# Tuning a minibinder against a ladybird GST C-terminal domain protein

The target is a GST C-terminal domain-containing protein from Coccinellidae, and the starting design is a 67-residue minibinder that lays two helices against a mostly helical patch. All structures and binding outcomes here are computer predictions, not laboratory measurements.

Target sequence: MDSETVNYLNNVARFLKVEPGKIITDEDYLLRRTKNNSVTKGFINIILQFLDESQSEYCLKHNINAVINTQIWQWLEYCIVYAAQAKSHQSIHQILKELNAILKLKTYLVSNKLTIADIVLYYILYGLMCNLTPIEKEVYLNVSRWFDNIQQDGRIRQTNKLVNFSCNYIINSVASLHI

Starting design: SWWEESQEIVDAAEEVEEEFEEKYGDNGSPAARREFERTIRGFQLQLKSVADLHRELPKEERRRGRR

Structure prediction before any mutation:
Amino acid sequence: MDSETVNYLNNVARFLKVEPGKIITDEDYLLRRTKNNSVTKGFINIILQFLDESQSEYCLKHNINAVINTQIWQWLEYCIVYAAQAKSHQSIHQILKELNAILKLKTYLVSNKLTIADIVLYYILYGLMCNLTPIEKEVYLNVSRWFDNIQQDGRIRQTNKLVNFSCNYIINSVASLHI
Amino acid sequence: SWWEESQEIVDAAEEVEEEFEEKYGDNGSPAARREFERTIRGFQLQLKSVADLHRELPKEERRRGRR
Repeated sequence: MDSETVNYLNNVARFLKVEPGKIITDEDYLLRRTKNNSVTKGFINIILQFLDESQSEYCLKHNINAVINTQIWQWLEYCIVYAAQAKSHQSIHQILKELNAILKLKTYLVSNKLTIADIVLYYILYGLMCNLTPIEKEVYLNVSRWFDNIQQDGRIRQTNKLVNFSCNYIINSVASLHI
Repeated sequence: SWWEESQEIVDAAEEVEEEFEEKYGDNGSPAARREFERTIRGFQLQLKSVADLHRELPKEERRRGRR
């Protein structure tokens, strides 16, 4: 069950070019052990630790607005509490409906730029976006647009196949009517 | 919903930032900026508390590292 969550963390570490260490689930714990015998508990804490180690532009300690960090934290909680836990048809479509509404006027989850929140959610949603029908991709047009934009970055996508959104021509027509 | 409740916390954080910017701009003292950042981290802890309450399990079970 939590093996997919370990995979999401490994994907994030690979994107950030950091050593993931040993990430395991011990009953209901997510644990990261590094070479220095340091142990970190929890999905968000592990991601923040990866960011600190990466010294990348995505690190929250750089001179970014502190409210932006709070919004990133909000999205990381959403990722682990809701998005990663959505397994039933009903819960998956509830998540997609909510995300579709939130993304209506947004290019990225936080502000007008790519953040670690977009990258984490991309990895979590990849499997379910692969399984959407063309009609479902049209129903969730804002999620589809957002996901398609994120996946174009080869550093993020890595070895994942591109999810096809070419059947979404109606989405562009609807979006132009809402200007 | 959990998202709507969490958004109220984010909105409060934005209000605090707007008040800080209005009073100090980019020129707040290190002490004033540290106090501002502590306040923002308090909102982050509130976000975690809201997420925990909306999970199906009691808070004490979440201390087993469930995430």

On the binder's first helix, Trp2 and Trp3 rest around target Tyr78, Ser6 and Gln7 hydrogen-bond to target Gln74, and Glu17 reaches target Asn65. The second helix runs past target Ala66, Thr70, Trp73, Glu77 and Val81. Every swap is in the binder, and each design is built from and compared with the best so far, the current lead.

## W2F/E17Q/I40F

Problem: Trp2 rests on target Glu77, Tyr78 and Tyr82, Glu17 hydrogen-bonds to target Asn65, and Ile40 touches target Ala66. What does W2F/E17Q/I40F do?

Solution: It outperforms the start in silico and becomes the current lead. The binder shifts, Phe2 adds target Gln74, Gln17 bonds to the target's Ala66 backbone, and Phe40 meets target Leu60, Asn69, Thr70 and Trp73. Binder His54 also bonds to target Tyr82. Broader packing may help, though no swap can be credited alone.

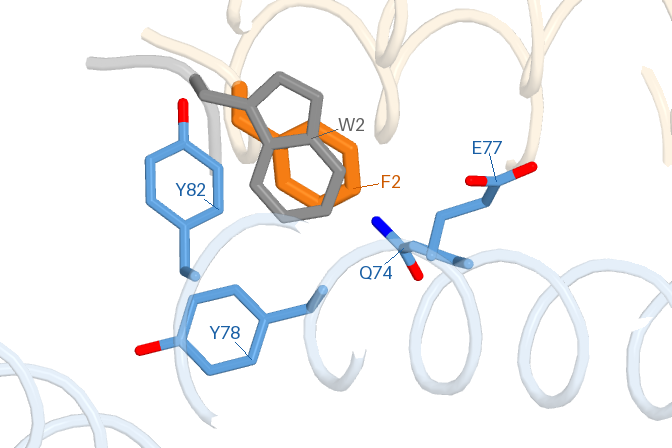
W2F beside target Gln74, Glu77, Tyr78 and Tyr82, with the old side chain gray, the new one orange and target residues blue. Each close-up shows one of several predicted models, with close polar atoms joined by dashes; some don't hold up in repeat predictions, and the text doesn't count them.

## F2Q/R55I

Problem: Phe2 lies against target Gln74, Glu77, Tyr78 and Tyr82, and Arg55 against target Val81. How does F2Q/R55I fare?

Solution: Predicted affinity is far lower. Ile55 still touches target Val81, but Gln2 keeps only that same neighbor, and the His54 bond disappears. Removing a ring from beside the target's tyrosines is a likely cost.

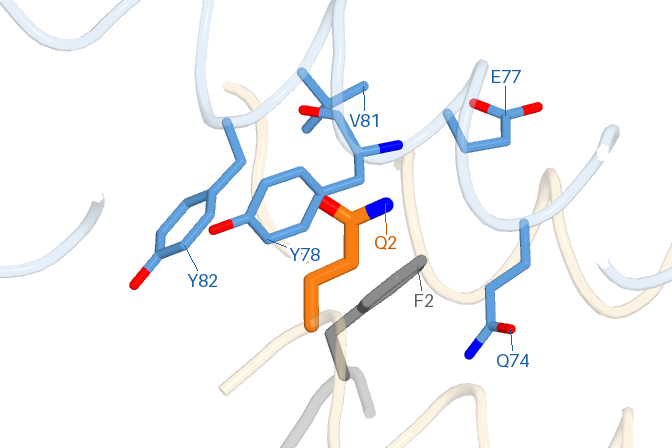
F2Q with target Gln74, Glu77, Tyr78, Val81 and Tyr82.

## Q44F/R55Y

Problem: Gln44 touches target Trp73, and Arg55 target Val81. What follows from the aromatic pair Q44F/R55Y?

Solution: This design comes out behind in the prediction. Phe44 adds target Asn69 and Thr70, and Tyr55 adds target Tyr82, but the binder moves and Phe40 leaves target Leu60 and Asn69. The contacts alone do not explain the setback.

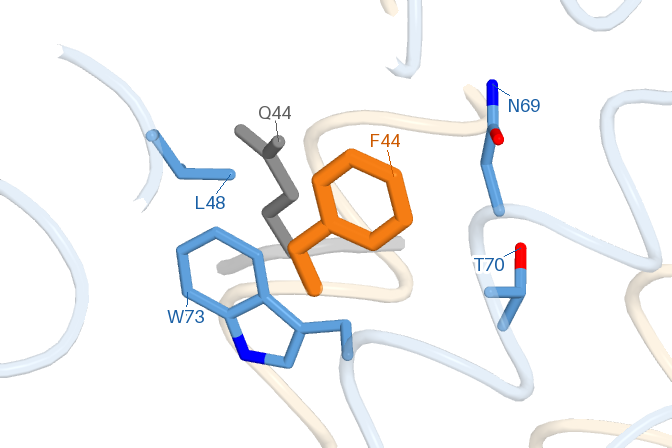
Q44F with target Leu48, Asn69, Thr70 and Trp73.

## Q44H/A51G

Problem: Gln44 sits on target Trp73 and Ala51 on target Glu77. How does Q44H/A51G compare?

Solution: It is a far better predicted binder and takes over as the current lead. His44 fits against target Asn69, Thr70 and Trp73, hydrogen-bonding to the last two, while Gly51 only grazes the target. Binder Gln17 gains bonds to target Asn65 and the Val67 backbone. A compact polar ring and the room left by glycine may together let the helices settle.

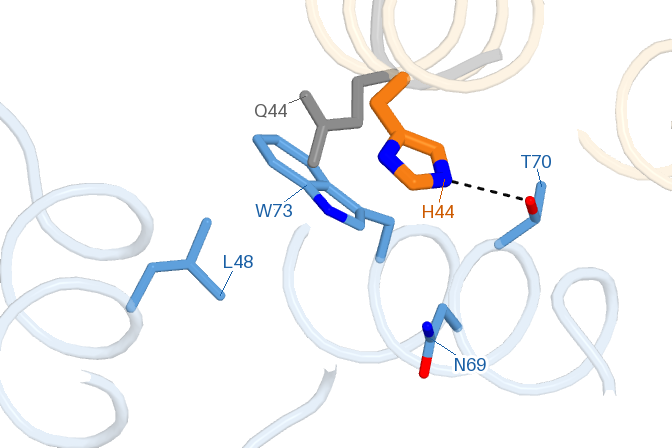
Q44H with target Leu48, Asn69, Thr70 and Trp73.

## H44T/K48N

Problem: His44 bonds to target Thr70 and Trp73, while Lys48 just brushes target Glu77. What is the effect of H44T/K48N?

Solution: The pair is predicted to impair binding severely. Asn48 makes a backbone hydrogen bond with target Glu77, but Thr44 merely touches target Trp73, and binder Gln17 loses the bonds it had gained. Threonine may be too short to fill this site.

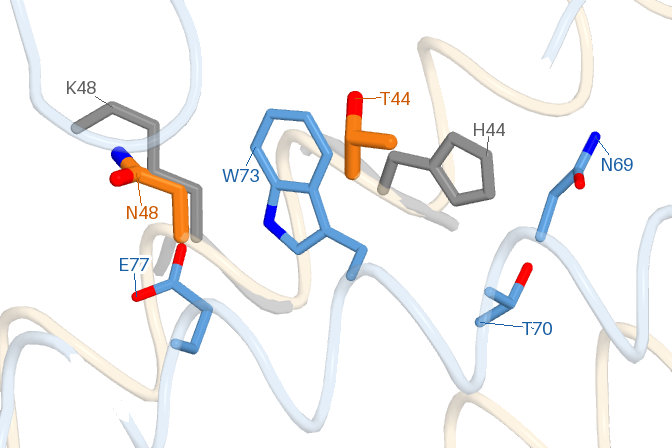
H44T/K48N with target Asn69, Thr70, Trp73 and Glu77.

## A13Q/F40W/H44Y

Problem: Ala13 touches target Thr70, Phe40 now covers target Ala66 and Val67, and His44 spans target Asn69, Thr70 and Trp73. What happens with the larger residues of A13Q/F40W/H44Y?

Solution: The design underperforms by a wide margin in silico. Gln13 bonds to target Thr70 and Trp40 meets target Ala66 and Asn69, but Tyr44 retains only target Trp73. Binder Gln17 loses its bonds to the target backbone. The combined bulk may hold the helices away.

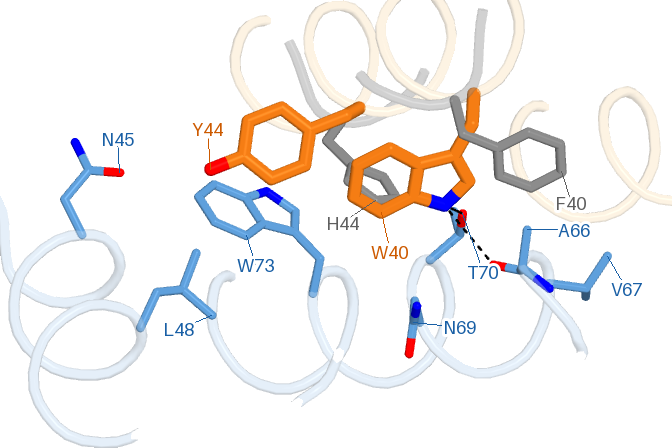
H44Y and F40W with target Asn45, Leu48, Ala66, Val67, Asn69, Thr70 and Trp73.

## W3F/A13I/E14K

Problem: Trp3 nestles among target Gln74, Trp75, Tyr78 and Ile102, Ala13 touches target Thr70, and Glu14 touches target Val67. Where does W3F/A13I/E14K land?

Solution: It falls far behind in the prediction, with no reliable placement on the target from which to read contacts. A smaller ring at 3, crowding at 13 or the reversed charge at 14 could each contribute.

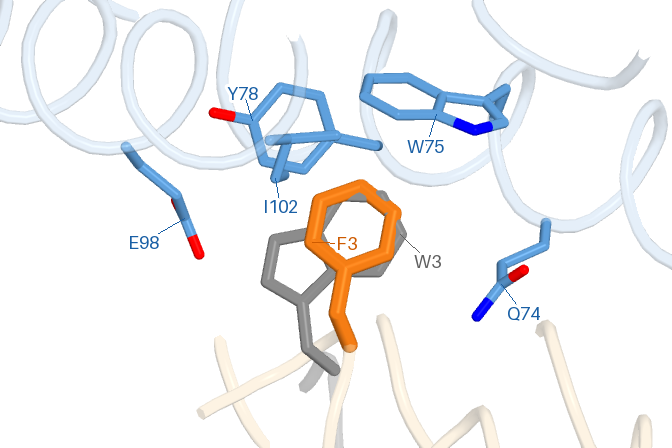
W3F with target Gln74, Trp75, Tyr78, Glu98 and Ile102.

## F2I/H44K

Problem: Phe2 rests on target Glu77, Tyr78 and Tyr82, and His44 bonds to target Thr70 and Trp73. How does F2I/H44K perform?

Solution: It is a much poorer predicted binder. Ile2 keeps the old neighbors and adds target Val81, but Lys44 touches only target Trp73. The binder shifts, and its Gln17 and His54 lose hydrogen bonds. Giving up both rings may unsettle the fit.

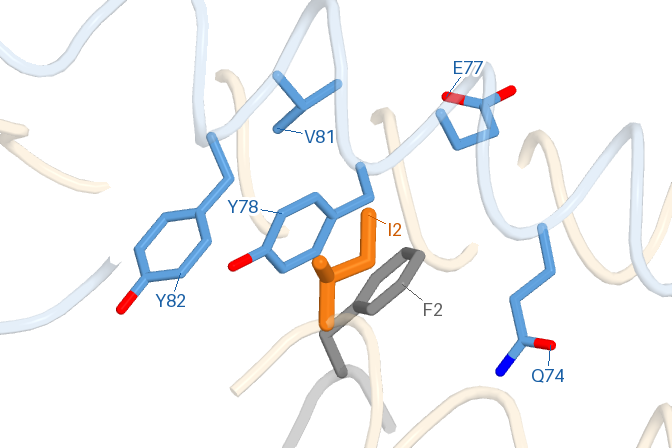
F2I with target Gln74, Glu77, Tyr78, Val81 and Tyr82.

## Q7D/E19A

Problem: Gln7 hydrogen-bonds to target Gln74, and Glu19 has no lasting target contact. What does Q7D/E19A change?

Solution: Predicted affinity is about the same, so the current lead stays. Asp7 preserves the bond and Ala19 remains off the interface. An acid can apparently replace an amide as the partner of target Gln74.

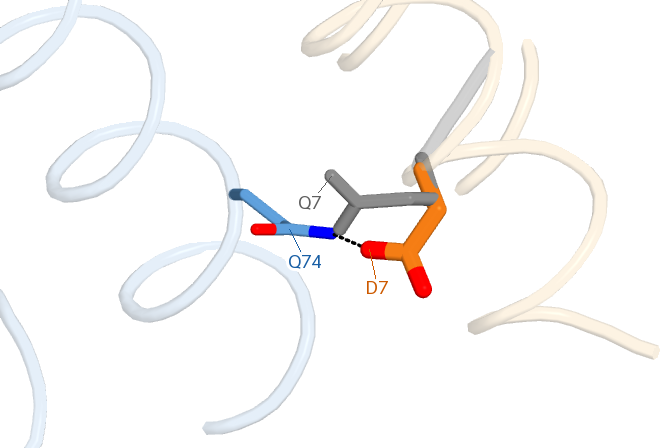
Q7D with target Gln74.

## R55W/P58L

Problem: Arg55 now only skims target Ile80 and Val81, and Pro58 makes no consistent contact. What comes of R55W/P58L?

Solution: The swaps are predicted to improve binding, and both enter the current lead. Trp55 reaches target Met1, Asp28 and Gln85, hydrogen-bonding to Asp28. Leu58 leans on target Gln85, whose backbone bonds to binder Arg62. The interface lengthens, and removing proline may also steady the helix.

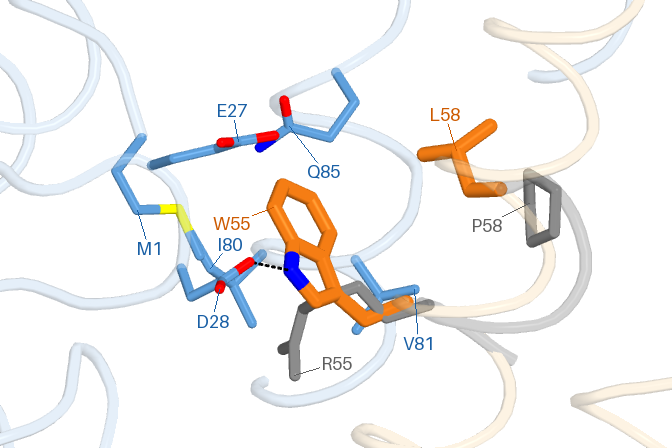
R55W/P58L with target Met1, Glu27, Asp28, Ile80, Val81 and Gln85.

## F40N/F43Y

Problem: Phe40 covers target Ala66 and Val67, while Phe43 hardly reaches target Thr70. How does F40N/F43Y do?

Solution: It underperforms in silico. Both new residues make only glancing contact, and binder Gln17 loses its bonds to target Asn65 and Val67. A small polar amide is probably a poor cover for this nonpolar spot.

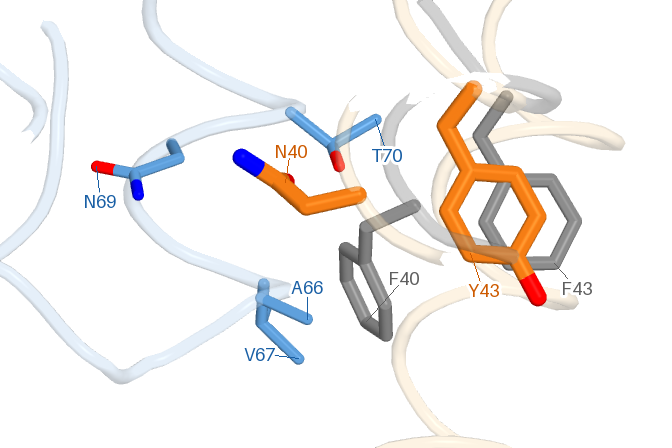
F40N/F43Y with target Ala66, Val67, Asn69 and Thr70.

## E14L/Q17N/H44R

Problem: Glu14 touches target Val67, Gln17 bonds along target Asn65 to Val67, and His44 bonds to target Thr70 and Trp73. What results from E14L/Q17N/H44R?

Solution: The design comes out roughly level in the prediction and is not kept. Leu14 and Asn17 touch target Val67, and the bonds from 17 vanish. Arg44 lies on target Trp73 and bonds to target Asn45. That new bond or leucine's nonpolar packing may compensate, so neither His44 nor Gln17 appears indispensable.

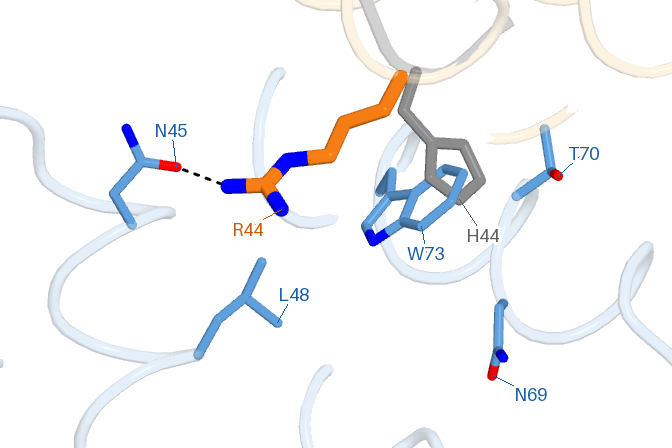
H44R with target Asn45, Leu48, Asn69, Thr70 and Trp73.

## L58S/R62K

Problem: Leu58 leans on target Gln85, and Arg62 bonds to that residue's backbone. What is the result of L58S/R62K?

Solution: Predicted binding is essentially unchanged, and the current lead stands. Ser58 leaves the interface, Lys62 scarcely reaches it, and binder Trp55 trades packing on target Asp28 for Val81. The old contacts seem dispensable, suggesting that the earlier gain owes more to Trp55 or to removing proline.

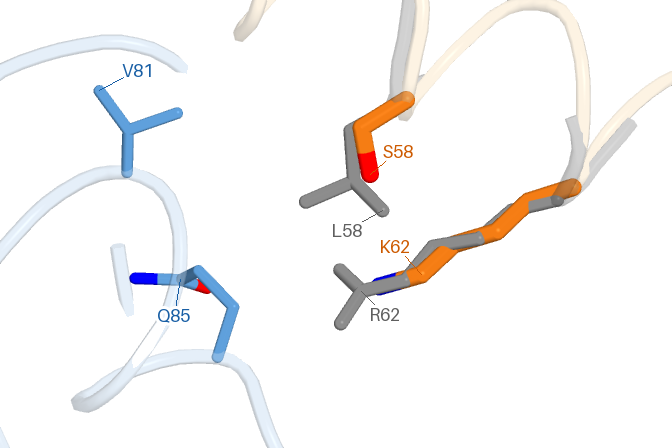
L58S/R62K with target Val81 and Gln85.

## S6Y/Q17V

Problem: Ser6 bonds to target Gln74, and Gln17 to target Asn65 and the adjoining backbone. How does S6Y/Q17V turn out?

Solution: Predicted affinity is much lower, and the binder finds no dependable position. Valine's side chain cannot hydrogen-bond, but the design with Asn17 also lacks those bonds and holds level. Tyrosine crowding the small serine site is therefore a plausible, unproven cause.

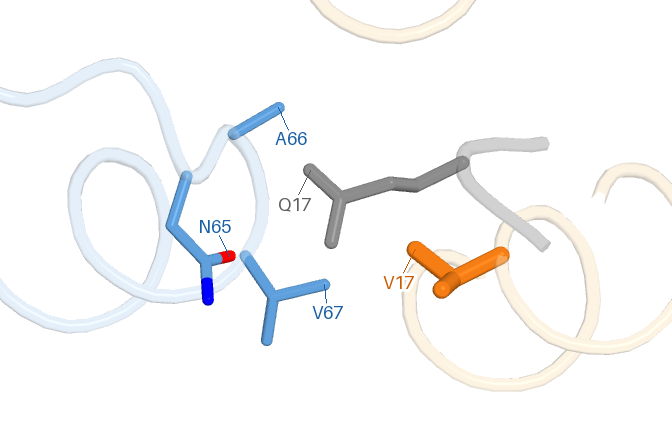
Q17V with target Asn65, Ala66 and Val67.

## Q7K/F40L/G51S

Problem: Gln7 bonds to target Gln74, Phe40 covers target Ala66 and Val67, and Gly51 grazes target Glu77 and Val81. What does Q7K/F40L/G51S bring?

Solution: It is a poorer predicted binder. Ser51 bonds to target Glu77, but Lys7 loses its bond, Leu40 exchanges target Val67 for Asn69, and binder Gln17 loses bonds too. Several small disturbances may outweigh the new link.

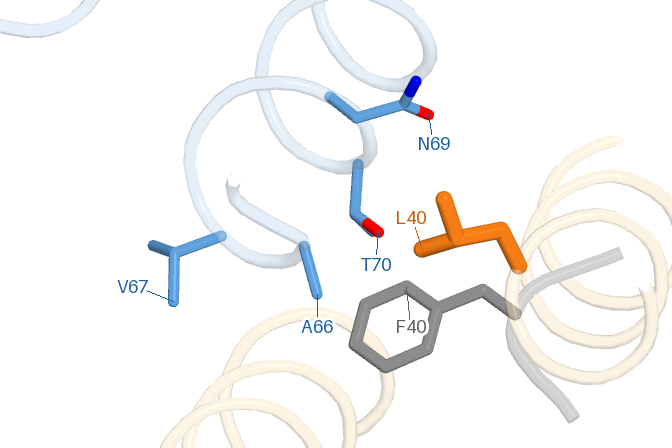
F40L with target Ala66, Val67, Asn69 and Thr70.

## The best design

The overall best carries W2F/E17Q/I40F/Q44H/A51G/R55W/P58L. It far outperforms the start in silico, with a confidently modelled interface.

Final design: SFWEESQEIVDAAEEVQEEFEEKYGDNGSPAARREFERTFRGFHLQLKSVGDLHWELLKEERRRGRR

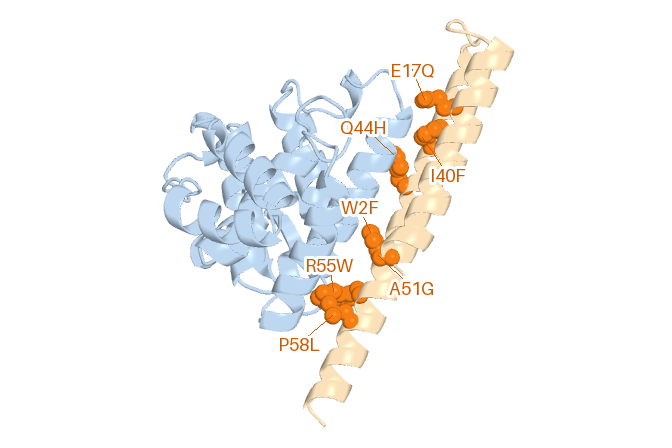
The final complex, target pale blue and binder pale orange, with side chains that differ from the start shown as orange spheres.

## What the target wants

The swaps come in groups, so preferences at single positions are inferences. On the binder's first helix, the predictions favor aromatic Phe2 and Trp3 around target Tyr78, small Ser6 and Ala13, and an amide or acid at 7 to bond with target Gln74. Gln17 suits the target's Asn65 to Val67 stretch, though asparagine is tolerated alongside Leu14 and Arg44.

On the second helix, they favor Phe40 over target Ala66 and Val67, and His44 beside target Thr70 and Trp73, paired with Gly51. Trp55 extends the interface toward target Asp28 and Gln85, while binder positions 19, 58 and 62 look permissive.

The predictions argue against designs that drop the ring at 2, shrink Trp3, enlarge 6 or 13, replace Phe40, or put threonine, lysine, phenylalanine or tyrosine at 44. They also give little reward for a new local contact when the fit elsewhere is disturbed.